A minibinder for a DUF3168 domain-containing protein, one replacement at a time

The surface that the binder covered on this DUF3168 domain-containing protein was made mostly of strands and the loops beside them, with aromatic and aliphatic side chains set among polar ones. The binder, 86 residues long, met it mainly with its fourth helix, with help from its first and third. Nobody measured binding here: every structure and every effect came from a model that predicts structures.

The target sequence was: MIQVVEYVNELLWDIADPLGIDVHYEEAVGENIQLPYMVFDLQSDATASKYSEKFTVTVNIWGVSEHFKKLDIASQEIYDAVVNRTVIDPCKSLSIQTDFISRMNLPVDDLEMRCKEVRFSLVKYRTSGHDTK

The binder started as: MTKKELLEKAKEYIELLQNGKISEEDKKEVKTVAENILELAKKNPESEDTSDYQYLIDLIEDFLENPPFDTEQVMAILFLFILLFQ

The predicted pose of the binder on its target:
Amino acid sequence: MIQVVEYVNELLWDIADPLGIDVHYEEAVGENIQLPYMVFDLQSDATASKYSEKFTVTVNIWGVSEHFKKLDIASQEIYDAVVNRTVIDPCKSLSIQTDFISRMNLPVDDLEMRCKEVRFSLVKYRTSGHDTK
Amino acid sequence: MTKKELLEKAKEYIELLQNGKISEEDKKEVKTVAENILELAKKNPESEDTSDYQYLIDLIEDFLENPPFDTEQVMAILFLFILLFQ
């Protein structure tokens, strides 16, 4: 879990920082939340696997009308970064497969705000049999 | 097969399995590849600090002993092989 959160956080910051978009895990909280921002969460899939941990990642990207181009760019860059992607990093003992699930514009109560959602799957393969042996 | 050949095959089969494009003939070759990976892993034992090598050996032995073909198990083998030997 922690290693997956760190991976997703780094991936999203690499996209968001050049665009001037803040990244938050689970909730954007505090007194000085700046637009545009993205927030992500991880949901563990109910399907048991002794070989891997499986997650659904949901990213919500928030902004107002002046940010709409940045939101579209961020959404596309997340898609490109996760669609049918394999990451094998020996230095971190990390083996991940990601793939795209969906993207949509969420309805929002505030007519001046927009929210773009991107969802992708993430499978982290176990590197040892500690909890499964 | 050589280590280089096995790594290339492992990468090829990961992509085929991810895209659901594996034939019955491919499944037979995956079994052969797994047998070669097992031999390679047993020749290069690490100290007791490298339980990852033993996990790879355990995964392959379980795969070879237990039909039917389990896609998730094979993916775990191939990912771990590349992680350890690349």

Each mutant was made from the best design so far and compared with it.

We began with Q18->H in the binder's first helix, where the glutamine had rested against Q97 of the target. The replacement was predicted to be beneficial. Histidine kept that contact, reached target N84, and hydrogen bonded to both N84 and D99. Its ring can donate and accept hydrogen bonds, which may have suited this polar patch. Although binder A76 lost touch with target Y125, this mutant became the best design so far.

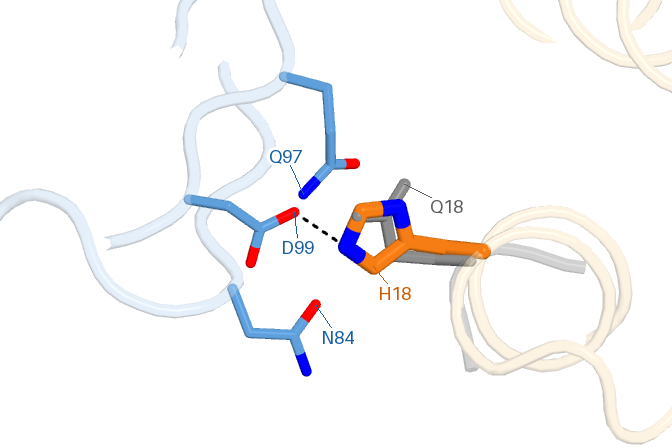
Q18->H beside target N84, Q97 and D99, with the old side chain in gray, the new one in orange and target residues in blue. Dashes in these pictures mark polar contacts in a single prediction; the text counts only contacts that most of the models share.

Next came E72->Q in the fourth helix. The glutamate had formed a salt bridge with target K54 and a hydrogen bond with target S49. This change was predicted to be strongly deleterious. The model could no longer place the binder with confidence, so there were no new contacts to interpret. Since glutamine has nearly the shape of glutamate, the missing charge was the likely cause.

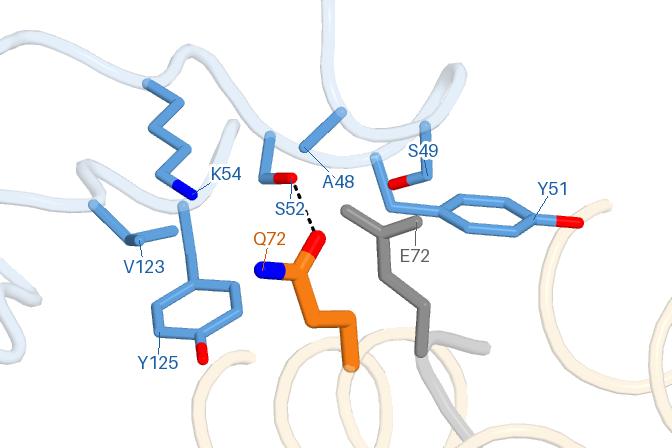
E72->Q with target S49, Y51, S52, K54 and Y125.

E72->L put a branched hydrocarbon in place of the same partner of S49 and K54. It too was predicted to be highly deleterious, and it yielded no reliable binding pose. Leucine offers neither a charge nor a hydrogen bonding group, presumably a poor match for a serine and a lysine.

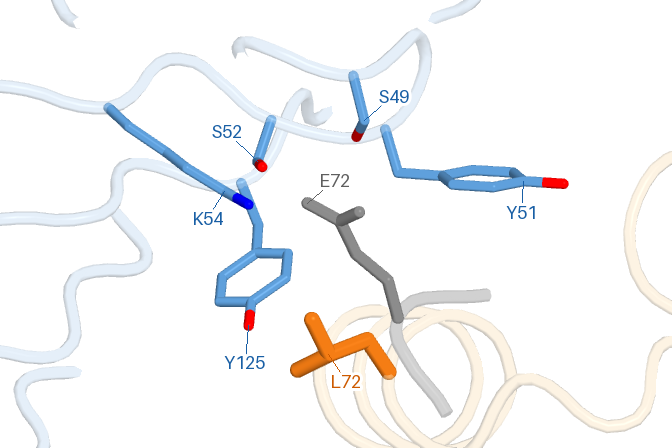
E72->L laid onto the earlier design's pose, near target S49, S52 and K54.

With E72->M, the glutamate that held S49 and K54 gave way to a long, flexible side chain. The prediction was again severely deleterious, and the binder's position was again uncertain. Reach and flexibility apparently could not stand in for an acid.

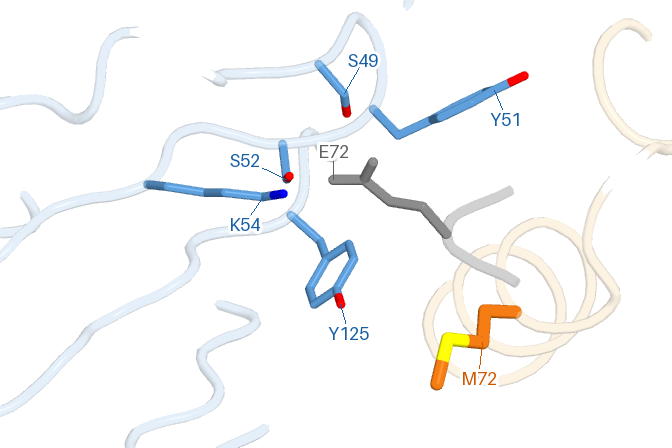
E72->M laid onto the earlier design's pose, near target S49, S52 and K54.

E72->D shortened that glutamate, the link to S49 and K54, by one carbon. This mutant was predicted to be neutral. Aspartate hydrogen bonded to target S49 and S52 and leaned on target Y51, but made no salt bridge with K54. Taken together, the mutants suggested that this site wanted a negatively charged carboxylate, while the exact partners could vary. Glutamate stayed.

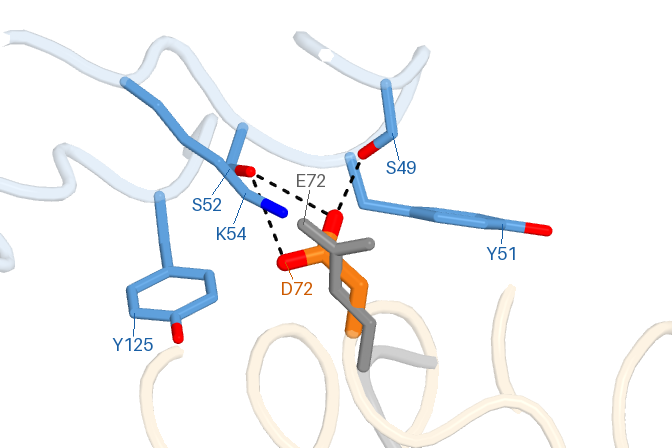
E72->D among target S49, Y51, S52 and K54.

Farther along the fourth helix we came to L83->S. The leucine had nestled against I88, P90, S93 and T127 of the target. The effect was predicted to be strongly deleterious. Serine only grazed target P90, S95 and T127. Elsewhere, binder Y55 lost its contact with T127, and binder E72 its hydrogen bond to S49. A small polar residue probably left too much of the leucine's space empty.

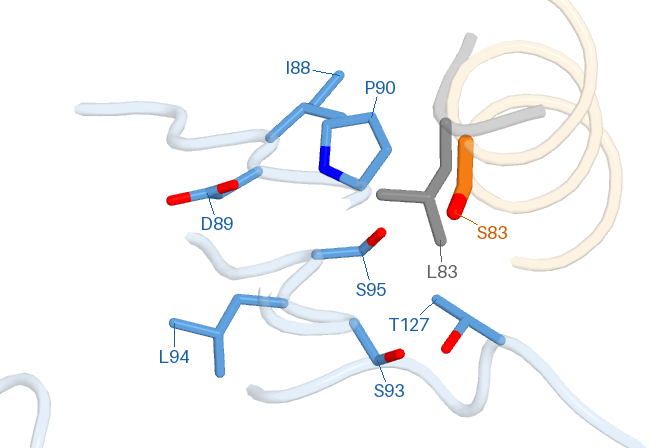
L83->S with target I88, P90, S93, S95 and T127.

L83->V tried a shorter hydrophobic residue where leucine had touched I88, P90, S93 and T127. It was predicted to be deleterious, though less so than serine. Valine kept S93 and T127 but lost I88 and P90, and a new contact between binder F79 and target Q97 did not make up for that. The site seemed to need length as well as nonpolar character.

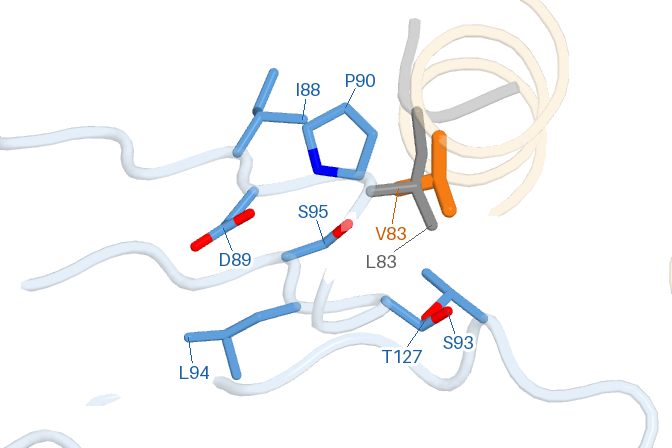
L83->V with target I88, P90, S93 and T127.

In Q73->M, the residue replaced had both lain against and hydrogen bonded to Y51, in a target loop. The outcome was predicted to be neutral. Methionine kept the packing without the hydrogen bond, so that bond may have contributed little. The glutamine was retained.

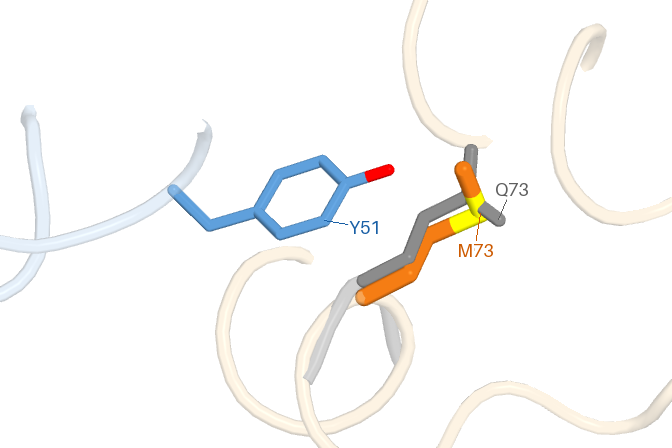
Q73->M next to target Y51.

F79->W enlarged a ring that had sat against target T86, I88, S95 and Y125. The prediction here was strongly deleterious. Tryptophan touched the very same residues, so the contacts alone did not explain the result. Its greater bulk may have been hard to fit between the helix and the target's strands.

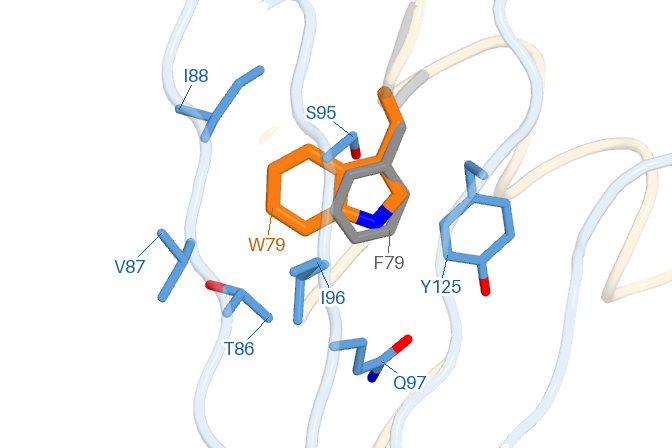
F79->W with target T86, I88, S95 and Y125.

A76->E placed an acid where a small alanine had touched target Y51. This was predicted to be deleterious. The glutamate still met Y51 and reached target R126, but formed no salt bridge with it. Meanwhile binder E72 lost its bonds to S49 and K54, and binder Y55 lost T127. A larger, charged residue one helical turn from E72 may have crowded or repelled that neighbor.

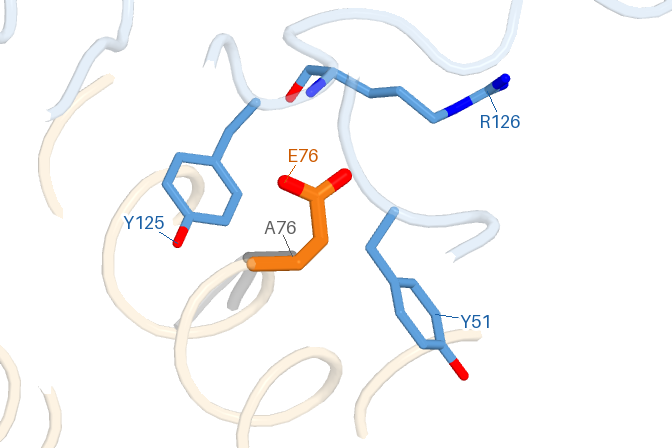
A76->E near target Y51, Y125 and R126.

Back in the first helix, H18->M replaced the histidine that had hydrogen bonded to target N84 and D99 and packed against N84 and Q97. It was predicted to be neutral. Methionine made no hydrogen bonds but lay across target N84, R85, T86 and Q97, and binder A76 regained Y125. Broader packing apparently compensated, suggesting that either kind of contact with the region around N84 would serve. Histidine remained in place.

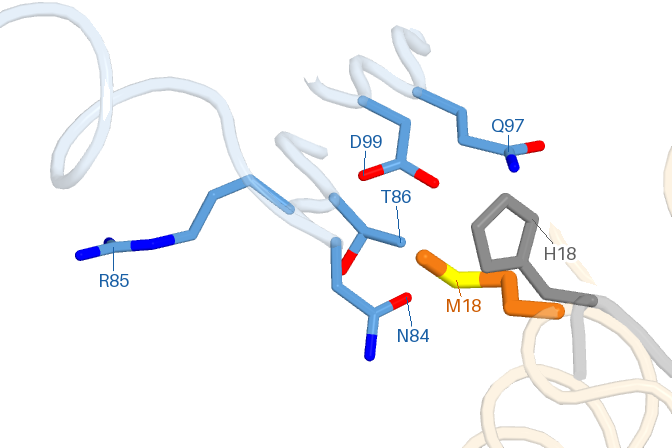
H18->M with target N84, R85, T86, Q97 and D99.

F79->L exchanged the ring that touched T86, I88, S95 and Y125 for a smaller aliphatic side chain. This replacement was predicted to be beneficial. Leucine itself touched only I88 and Y125, but binder M75 now reached target Q97 and binder A76 met Y125. Less bulk may have let the helix settle closer, which would also fit the result with tryptophan. This mutant, Q18->H/F79->L, became the best design so far.

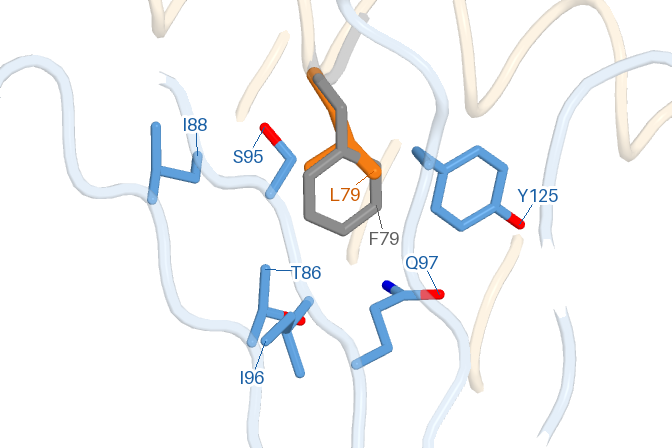
F79->L with target T86, I88, S95, Q97 and Y125.

Q73->L returned to the glutamine that packed against and hydrogen bonded to target Y51. The change was predicted to be neutral and was not kept. Like methionine, leucine simply rested on the tyrosine, again implying that covering the ring was enough.

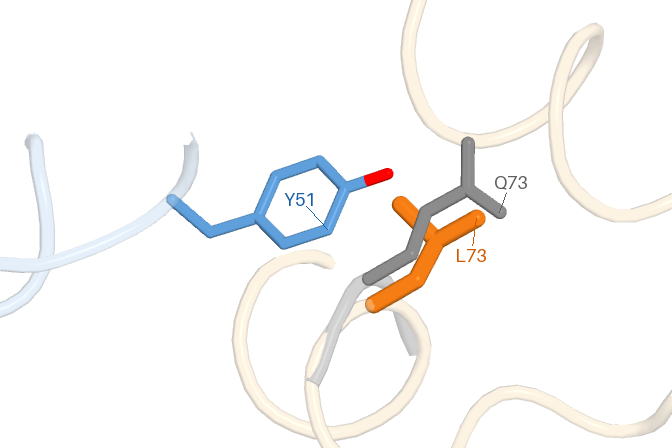
Q73->L next to target Y51.

L83->T brought a short, branched side chain with a hydroxyl to the leucine's place against I88, P90, S93 and T127. It was predicted to be highly deleterious. Threonine touched P90 and hydrogen bonded to target S95, but gave up the other partners. Binder L79 gained S95, while binder Q86 lost P90. As with serine and valine, contact with I88 disappeared, and a hydrogen bond seemed a poor trade for the leucine's packing.

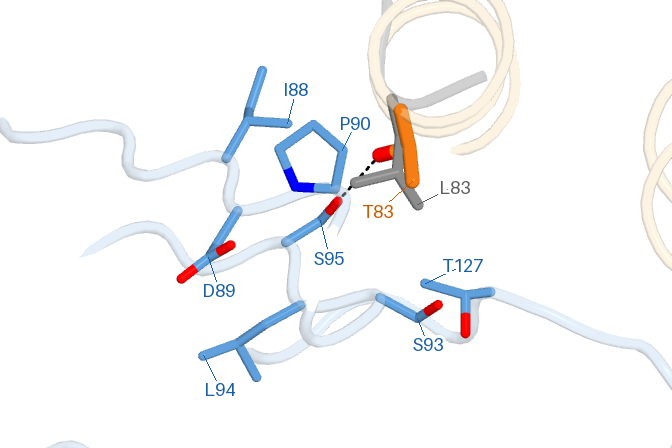
L83->T with target I88, P90, S93, S95 and T127.

M75->N changed a methionine that had lain against target Q97 and Y125. The model predicted this to be neutral. The shorter, polar asparagine kept only Y125, so the contact with Q97 was probably dispensable. Methionine was carried on.

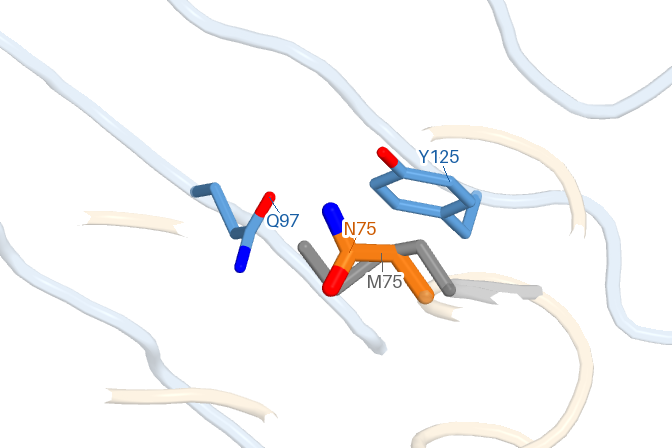
M75->N with target Q97 and Y125.

In L80->N, the old leucine had touched T127 in a target loop. The replacement was predicted to be beneficial. Asparagine gave up that packing and hydrogen bonded to the backbone of target R126. Binder L79 also gained target S95, while binder Q86 lost P90. Loops often leave backbone groups available, and an amide may have suited this one better than a hydrocarbon did. The mutant became the best design so far.

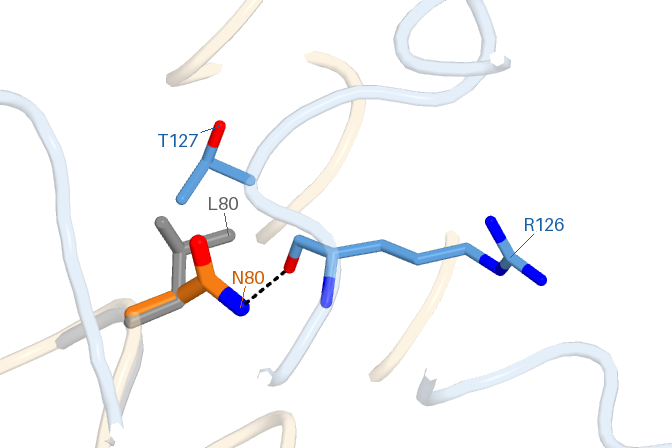
L80->N beside target R126 and T127.

L59->I, in the third helix, moved the branch point of a side chain that had rested on target Y51. It was predicted to be neutral. Isoleucine made the same contact, as might be expected from a residue of equal size and similar chemistry, and leucine was kept.

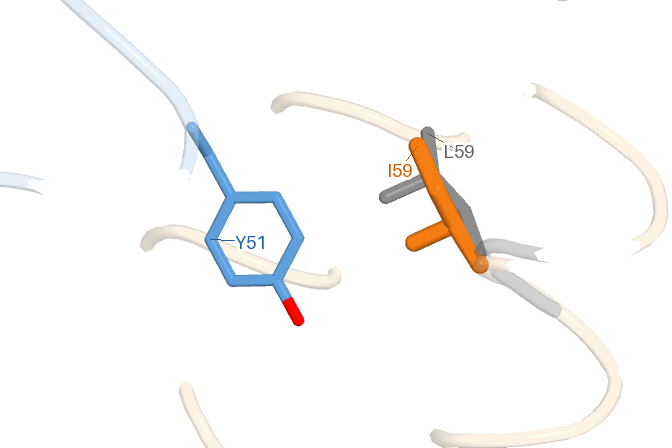
L59->I next to target Y51.

The best design overall was therefore Q18->H/F79->L/L80->N. It was predicted to be far better than the starting binder, and its interface was modelled with confidence.

Its sequence was: MTKKELLEKAKEYIELLHNGKISEEDKKEVKTVAENILELAKKNPESEDTSDYQYLIDLIEDFLENPPFDTEQVMAILLNFILLFQ

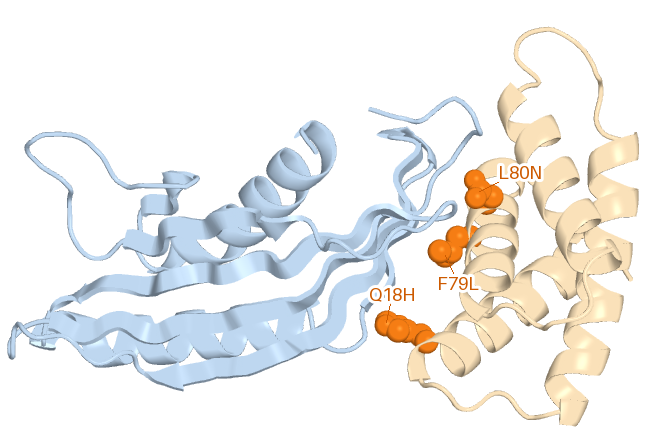
The whole final complex, with the target in pale blue, the binder in pale orange and the side chains that differ from the start as orange spheres.

So what did this target want from a binder? The predictions favored a fourth helix held by an acid at one end and hydrophobic packing at the other. Binder position 72 needed glutamate or aspartate near target S49, S52 and K54, and position 83 did best with leucine against target I88 and P90. Between them, they favored leucine over an aromatic ring at 79, alanine over glutamate at 76, and asparagine at 80 to meet the backbone of target R126.

At binder position 18, histidine or methionine reaching target N84 was favored. Positions 59, 73 and 75 tolerated the replacements tried, all of which kept contact with target Y51 or Y125. Binder Y55 lay along the target loop from R126 to G129 but was never varied. The changes to avoid, according to the predictions, were an uncharged residue at 72, a short or polar one at 83, tryptophan at 79, and a second acid at 76.